Engineer: The target is a WGR domain-containing protein from Campylobacterales: MKTTLKRTVNGKERYYVLELIGNLFNEYLVIRTYGAYTNSKPTRVISEMYPTLIKAKEAMETILHEKQKRGYAYAQQ

The starting nanobody is: QVQLVETGGGLVQAGGSLRLSCAASGRTISTYGMAWFRQAPGTEREFVALIFPNGLILYADSVKGRFVISRDNDKNMAYLQMNSLKSEDTAIYYCGAGNEVDISPSGIHFPVDYWGQGTQVTVSS

A model of the two together, with the target as the first chain:
């Protein structure tokens, strides 16, 4: 499950990517990746592990709402 | 708690190749970014390569195009294939695990939660 947000600041387009990855041991990662589209590398990548899918989805929803309040919008139309 | 053990170091002639292995125990590495660092005598430990759970791969400029990082989550292993070795690659190589990386003009910063003991790589001319 992967969601991309984008925002334009001073004419520069930035991205914020949220990924939900499960493994074979029922561990769930929420991976946050963000940077500028003009760069070949992200600015930061952070992974956080959650013990259940429900908790991971709740964390993603919280992050999405926070980012949208700060001017991010979905990149896919 | 994760324990990391590096193997595969040794003596190799310039232009040669080595493959380093990092065996993990205690927990699966599938939830961690896995990295290689190196330290030559009289220098600070420096970043070499990183592979993150989402498939992001980063290299230090000095090794780009020569070194290949990989992982095998099923075997709980990370690897560093080192090709076209130079005398400047001589160092103790360390495996590390963590969950956050910052990439800036000043460099790559990867805080390491668990370190291995290191394995010596010596490149002779």
């Amino acid at each position: 499950m992967k969601t991309t947000l984008k925002r334009t600041v001073n004419g520069k387009e930035r991205y914020y990517v949220l990924e939900l990855i499960g493994n074979l041991f029922n561990e769930y990662l929420v991976i946050r990746t963000y940077g500028a589209y003009t760069n070949s590398k992200p600015t930061r990548v952070i992974s956080e592990m959650y013990p259940t899918l429900i908790k991971a989805k709740e964390a993603m929803e919280t992050i999405l709402h926070e980012k949208q309040k700060r001017g991010y919008a979905y990149a896919q139309q | 708690q994760v324990q990391l053990v590096e193997t595969g170091g040794g003596l190799v002639q310039a232009g040669g190749s080595l493959r380093l292995s990092c065996a993990a125990s205690g927990r699966t590495i599938s939830t961690y970014g896995m990295a290689w660092f190196r330290q030559a005598p009289g220098t600070e430990r420096e970043f070499v390569a990183l592979i993150f759970p989402n498939g992001l791969i980063l290299y230090a400029d000095s090794v780009k195009g020569r070194f290949v990082i990989s992982r095998d989550n099923d075997k709980n292993m990370a690897y560093l294939q080192m090709n076209s070795l130079k005398s400047e690659d001589t160092a103790i190589y360390y495996c590390g695990a963590g969950n956050e990386v910052d990439i800036s003009p000043s460099g790559i910063h990867f805080p390491v939660d668990y370190w291995g003991q290191g394995t010596q790589v010596t490149v002779s001319s």

Analyst: All structures and outcomes here come from computational predictions of the interface, not from measurements.

Engineer: Numbering each chain sequentially, what does L to P at position 56, in the binder's CDR2, do?

Analyst: Computed binding goes down sharply. L56 rests against the target's P42 and V45, while the proline variant cannot be placed reliably. Proline may lack the reach to cover that nonpolar patch, or it may distort the loop.

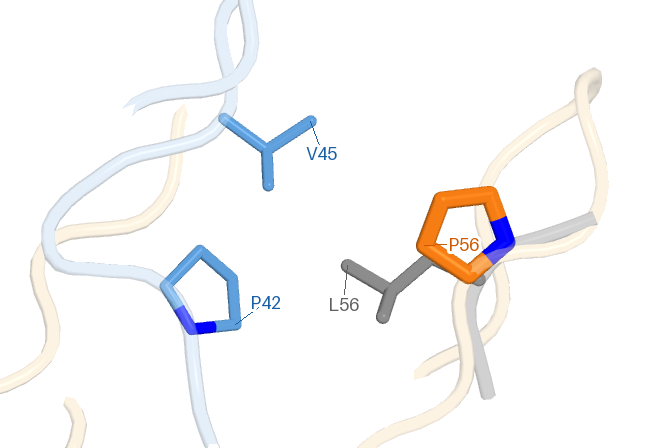
L to P at position 56 near target P42 and V45, with the old side chain gray, the new one orange and target residues blue. Dashes in these pictures mark polar contacts in a single prediction; the text goes by what most predictions agree on, which may be fewer bonds.

Engineer: What about V to F at position 101 with I to V at 103, in CDR3?

Analyst: The pair is predicted to be harmful. Originally, V101 and I103 form backbone hydrogen bonds with the target's V45 and T43. The binder now shifts, so F101 pairs with S47 and V103 with V45. The ring touches target I31, V45, I46 and S47, but binder N99 loses its backbone pairing with S47. The loop seems to slide along the strand into a poorer fit.

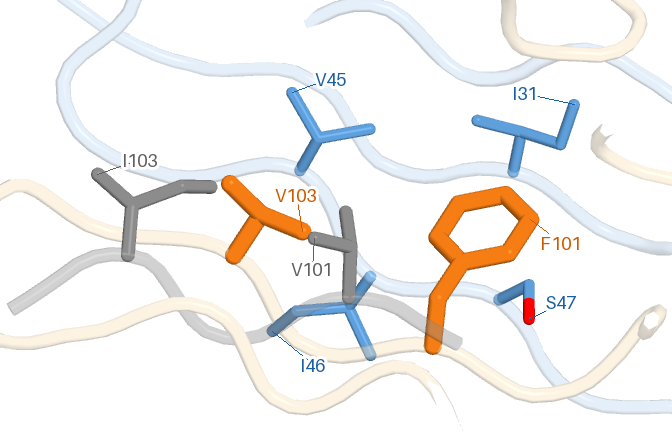
V to F at 101 and I to V at 103, with target I31, V45, I46 and S47.

Engineer: And E to T at position 100 with D to G at 102?

Analyst: That is a large predicted loss. These CDR3 acids form salt bridges with the target's R44, and the variant has no dependable pose. Leaving the arginine without an acidic partner could explain it, as could glycine loosening the loop.

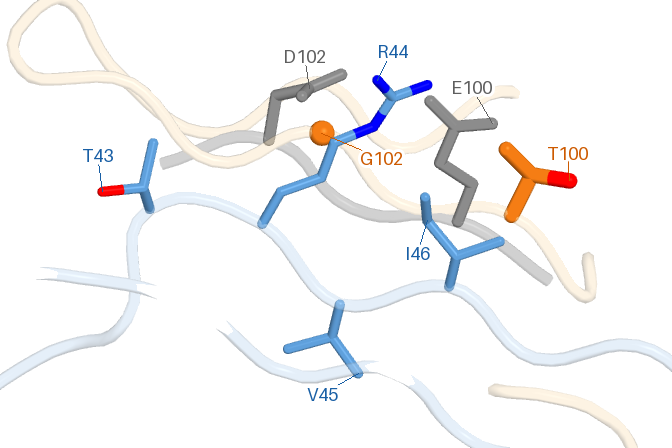
E to T at 100 and D to G at 102, beside target T43 through I46.

Engineer: How does V to M at position 101 with I to H at 103 fare?

Analyst: The modelled interaction gets weaker. V101 lies against target V45 and I103 against K41 and P42, but the new contacts are too uncertain to describe. Both original residues are beta-branched and favor an extended backbone, which may help the loop pair with the target's strand.

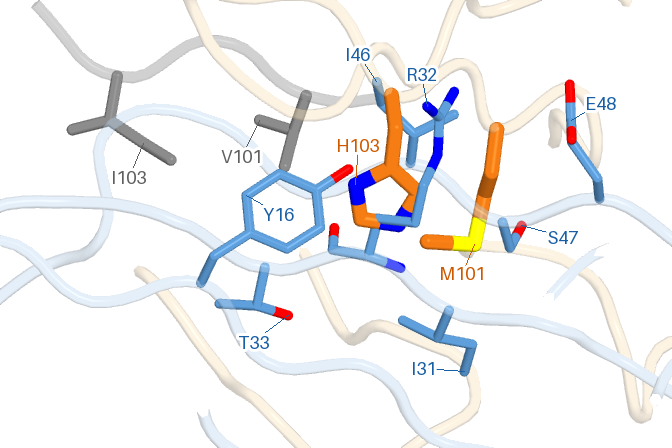
V to M at 101 and I to H at 103, with target residues including I31, T33, I46 and S47.

Engineer: Suppose we combine N to R at position 99 with E to T at 100.

Analyst: The combination is predicted to be harmless, with no real gain. N99's hydrogen bonds to target S47 give way to R99 merely grazing S47 and M49, and T100 makes no lasting contact. Binder T31 picks up target M49. Since D102 remains, this suggests that R44 can do without the acid at 100.

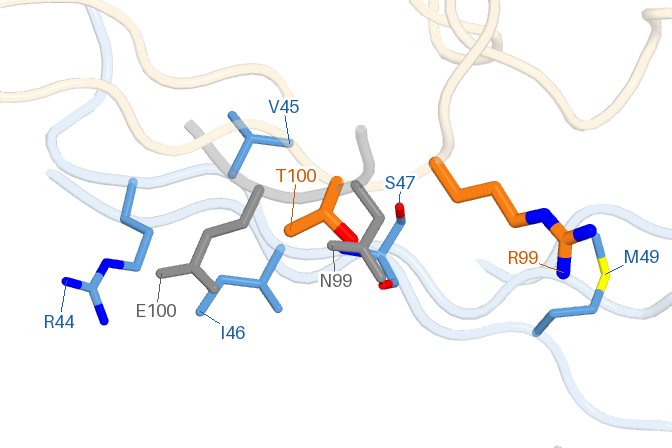
N to R at 99 and E to T at 100, with target R44 through S47 and M49.

Engineer: What does R to H at position 27, in CDR1, do?

Analyst: Computed binding stays about level. The arginine only brushes target M49, whereas histidine hydrogen-bonds to the target's E27. That bond brings no clear benefit here, so the starting sequence remains the working design.

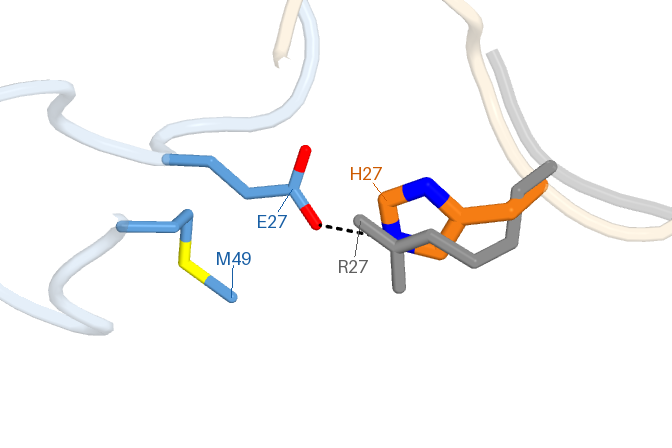
R to H at 27, with target E27 and M49.

Engineer: How about T to V at position 31, in CDR1, with E to V at 100?

Analyst: Together they are predicted to boost binding, and both enter the working design. V31 sits against target E27 and L29 as threonine did, with a methyl replacing the hydroxyl. V100 keeps contact with target R44 and I46 but gives up the salt bridge, and binder D102 packs less against R44. A better nonpolar match to L29 and I46 is plausible, though neither change can be credited alone.

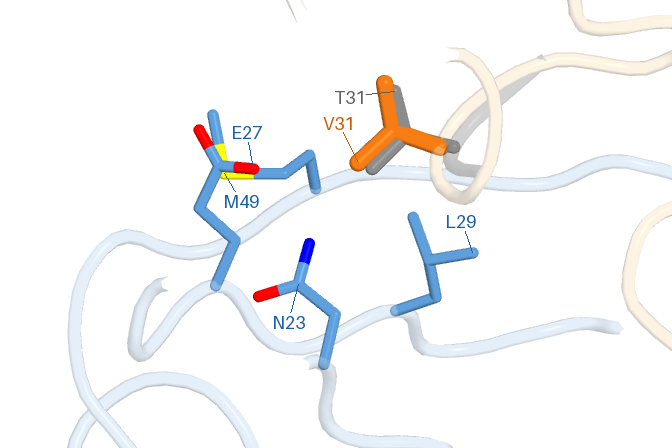
T to V at 31, with target N23, E27, L29 and M49.

Engineer: What does R to H at position 27 do in this background?

Analyst: It gives a predicted gain and is carried forward. Here R27 has a salt bridge to target E27, and H27 replaces it with a hydrogen bond while lying against F25 and E27. The binder shifts, bringing V31 onto target I21 and F52 onto L29 and I31, though F52 leaves V45 and N99's backbone pairing with S47 lapses. The value of this change evidently depends on the surrounding sequence.

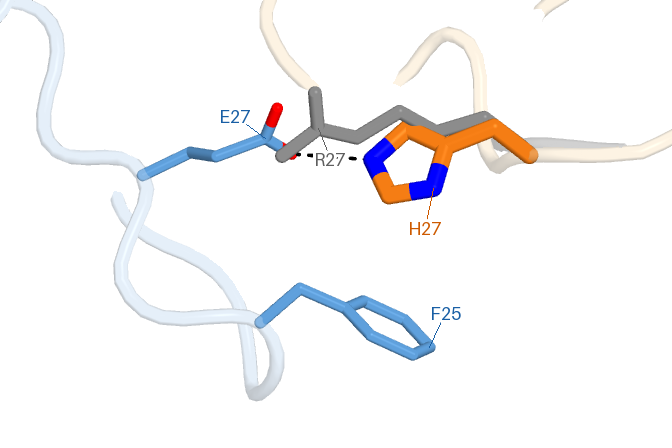
R to H at 27, with target F25 and E27.

Engineer: What happens with V to F at position 31 and F to N at 52, in CDR2?

Analyst: The modelled interaction gets much weaker. F31 spreads beyond valine's patch onto target G22, N23 and Y28. F52 covered target L29, I31 and S47, but N52 only skims V45 and S47, and binder N54 loses its hydrogen bond to E19. Uncovering that hydrophobic surface may be the cost, or the ring at 31 may displace the binder.

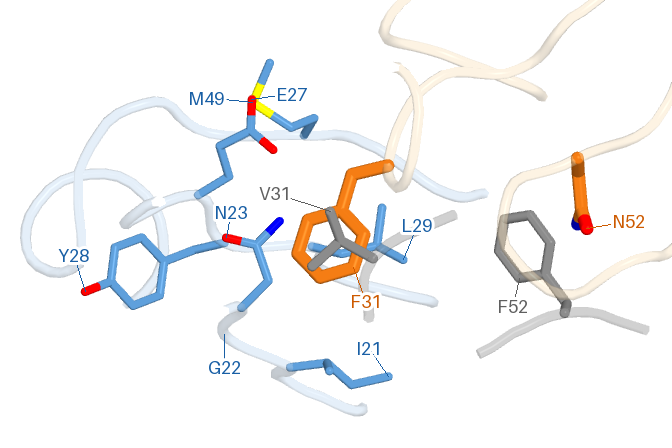
V to F at 31 and F to N at 52, with target residues including I21, N23, E27, L29 and M49.

Engineer: And F to W at position 52?

Analyst: Computed binding goes up, and W52 joins the working design. Tryptophan keeps contact with target I31 and S47, trades L29 for V45, and hydrogen-bonds to S47. The pose shifts, restoring N99's backbone pairing with S47 and L58's contact with K41, while H27 and V31 lose some packing. A broad ring with a hydrogen-bond donor seems well suited to nonpolar residues bordering a serine.

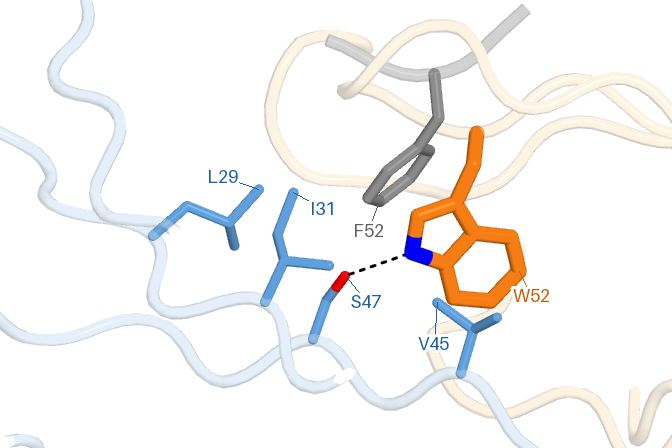
F to W at 52, with target L29, I31, V45 and S47.

Engineer: What is the effect of V to E at position 31?

Analyst: It is predicted to be very harmful. V31 now makes only glancing contacts, including target E27, L29 and M49. Glutamate settles against M49, while binder H27 loses its hydrogen bond to E27 and T28 leaves F25. A negative charge near the target's E27 and its nonpolar neighbors may push CDR1 out of place.

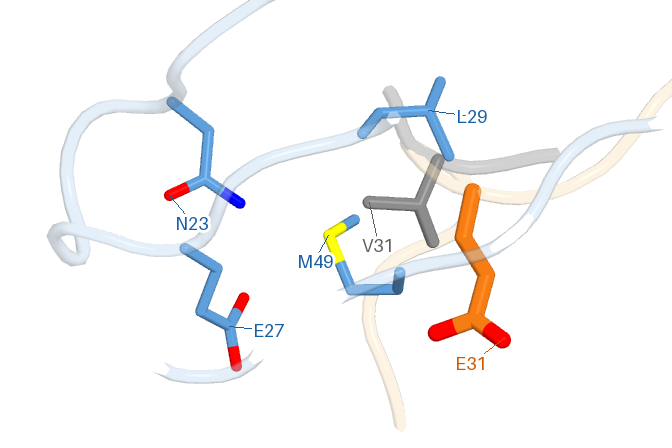
V to E at 31, with target N23, E27, L29 and M49.

Engineer: How does P to L at position 53, in CDR2, turn out?

Analyst: Predicted binding falls steeply. P53 rests on target L29, and with leucine no trustworthy pose emerges. Leucine is also nonpolar, so proline's compactness or its hold on the loop's shape may be what matters.

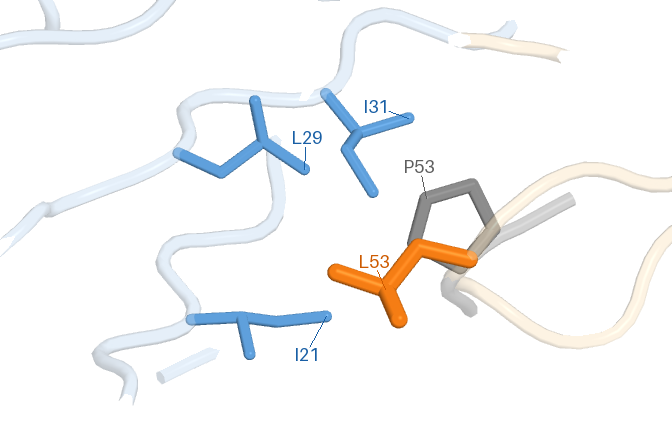
P to L at 53, with target I21, L29 and I31.

Engineer: What about V to H at position 31 with D to I at 102?

Analyst: The pair is predicted to diminish binding greatly, and the binder's placement becomes uncertain. Histidine adds polar bulk where valine lightly meets the target, and isoleucine cannot keep D102's salt bridge to target R44. The earlier variant lacking D102 also fared badly, which points toward that acid, but it too carried a second change.

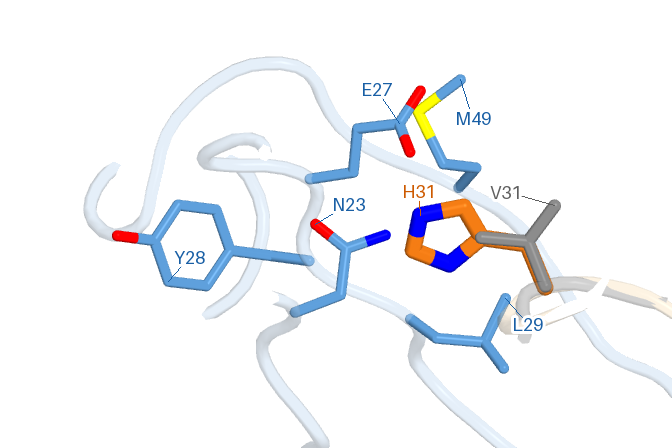
V to H at 31, with target N23, E27, Y28, L29 and M49.

Engineer: What does I to W at position 103 do?

Analyst: Computed binding goes down. I103 fits against target K41, P42 and T43, pairing with T43's backbone. Tryptophan lies on P42 and V45 and pairs with V45 instead. As the binder shifts, CDR1 gains packing, but L58 leaves target K41 and N99 loses its backbone bond to S47.

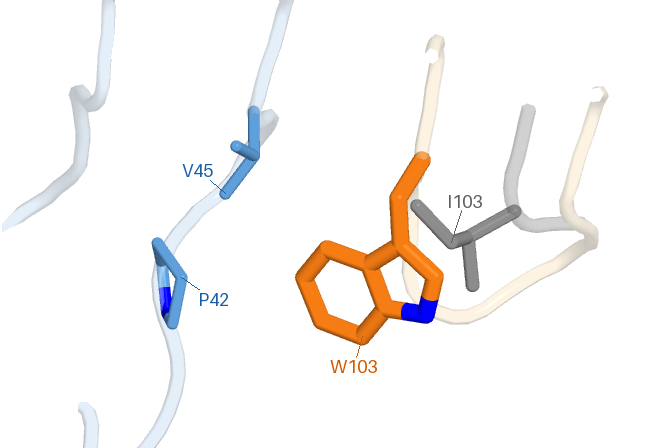
I to W at 103, with target P42 and V45.

Engineer: And I to A at position 103?

Analyst: This is also a predicted loss. Alanine gives up isoleucine's packing, and its backbone bond again moves from target T43 to V45, with the same costs to L58 and N99. Since larger and smaller residues cause a similar slip, isoleucine's shape probably keeps CDR3 aligned.

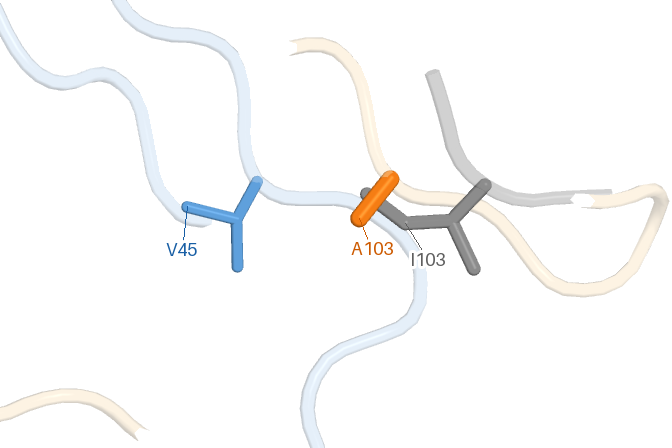
I to A at 103, with target V45.

Engineer: What about N to G at position 99?

Analyst: The modelled interaction weakens. Glycine keeps the backbone bond to target S47 but loses asparagine's packing there, and binder N54 no longer packs against E19. Arginine was tolerated here in an earlier pair, so glycine's flexibility or lack of a side chain may be the trouble.

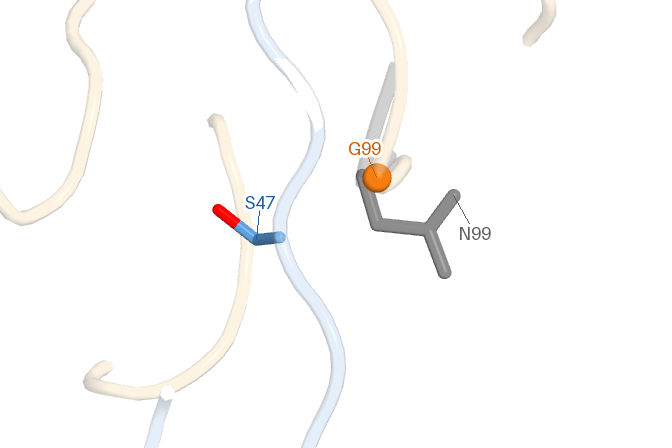
N to G at 99, with target S47.

Engineer: Which design is best overall?

Analyst: It carries R to H at 27, T to V at 31, F to W at 52 and E to V at 100. Its predicted binding is far better than the start's, with moderate confidence in the interface.

Its sequence is: QVQLVETGGGLVQAGGSLRLSCAASGHTISVYGMAWFRQAPGTEREFVALIWPNGLILYADSVKGRFVISRDNDKNMAYLQMNSLKSEDTAIYYCGAGNVVDISPSGIHFPVDYWGQGTQVTVSS

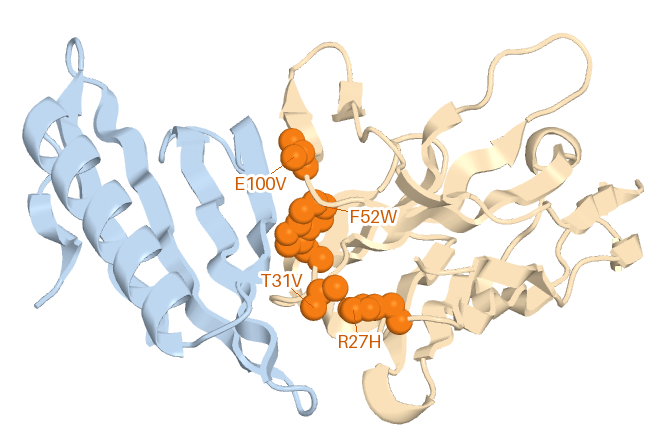
The final complex, with the target pale blue, the binder pale orange and the changed side chains as orange spheres.

Engineer: So what does this target want from a binder?

Analyst: The predictions favor an extended CDR3 whose positions 99, 101 and 103 pair with the backbone of target S47, V45 and T43. They favor isoleucine at 103 and probably an acid at 102 facing R44, while 100 can be nonpolar against I46. In CDR2, they favor tryptophan at 52 over target I31, V45 and S47, proline at 53 on L29, and leucine at 56 on P42. In CDR1, histidine at 27 suits the target's E27, alongside a small, uncharged residue at 31.

They argue against an acid at 31, leucine at 53, proline at 56, glycine at 99, and changes that slide CDR3 along the target's strand.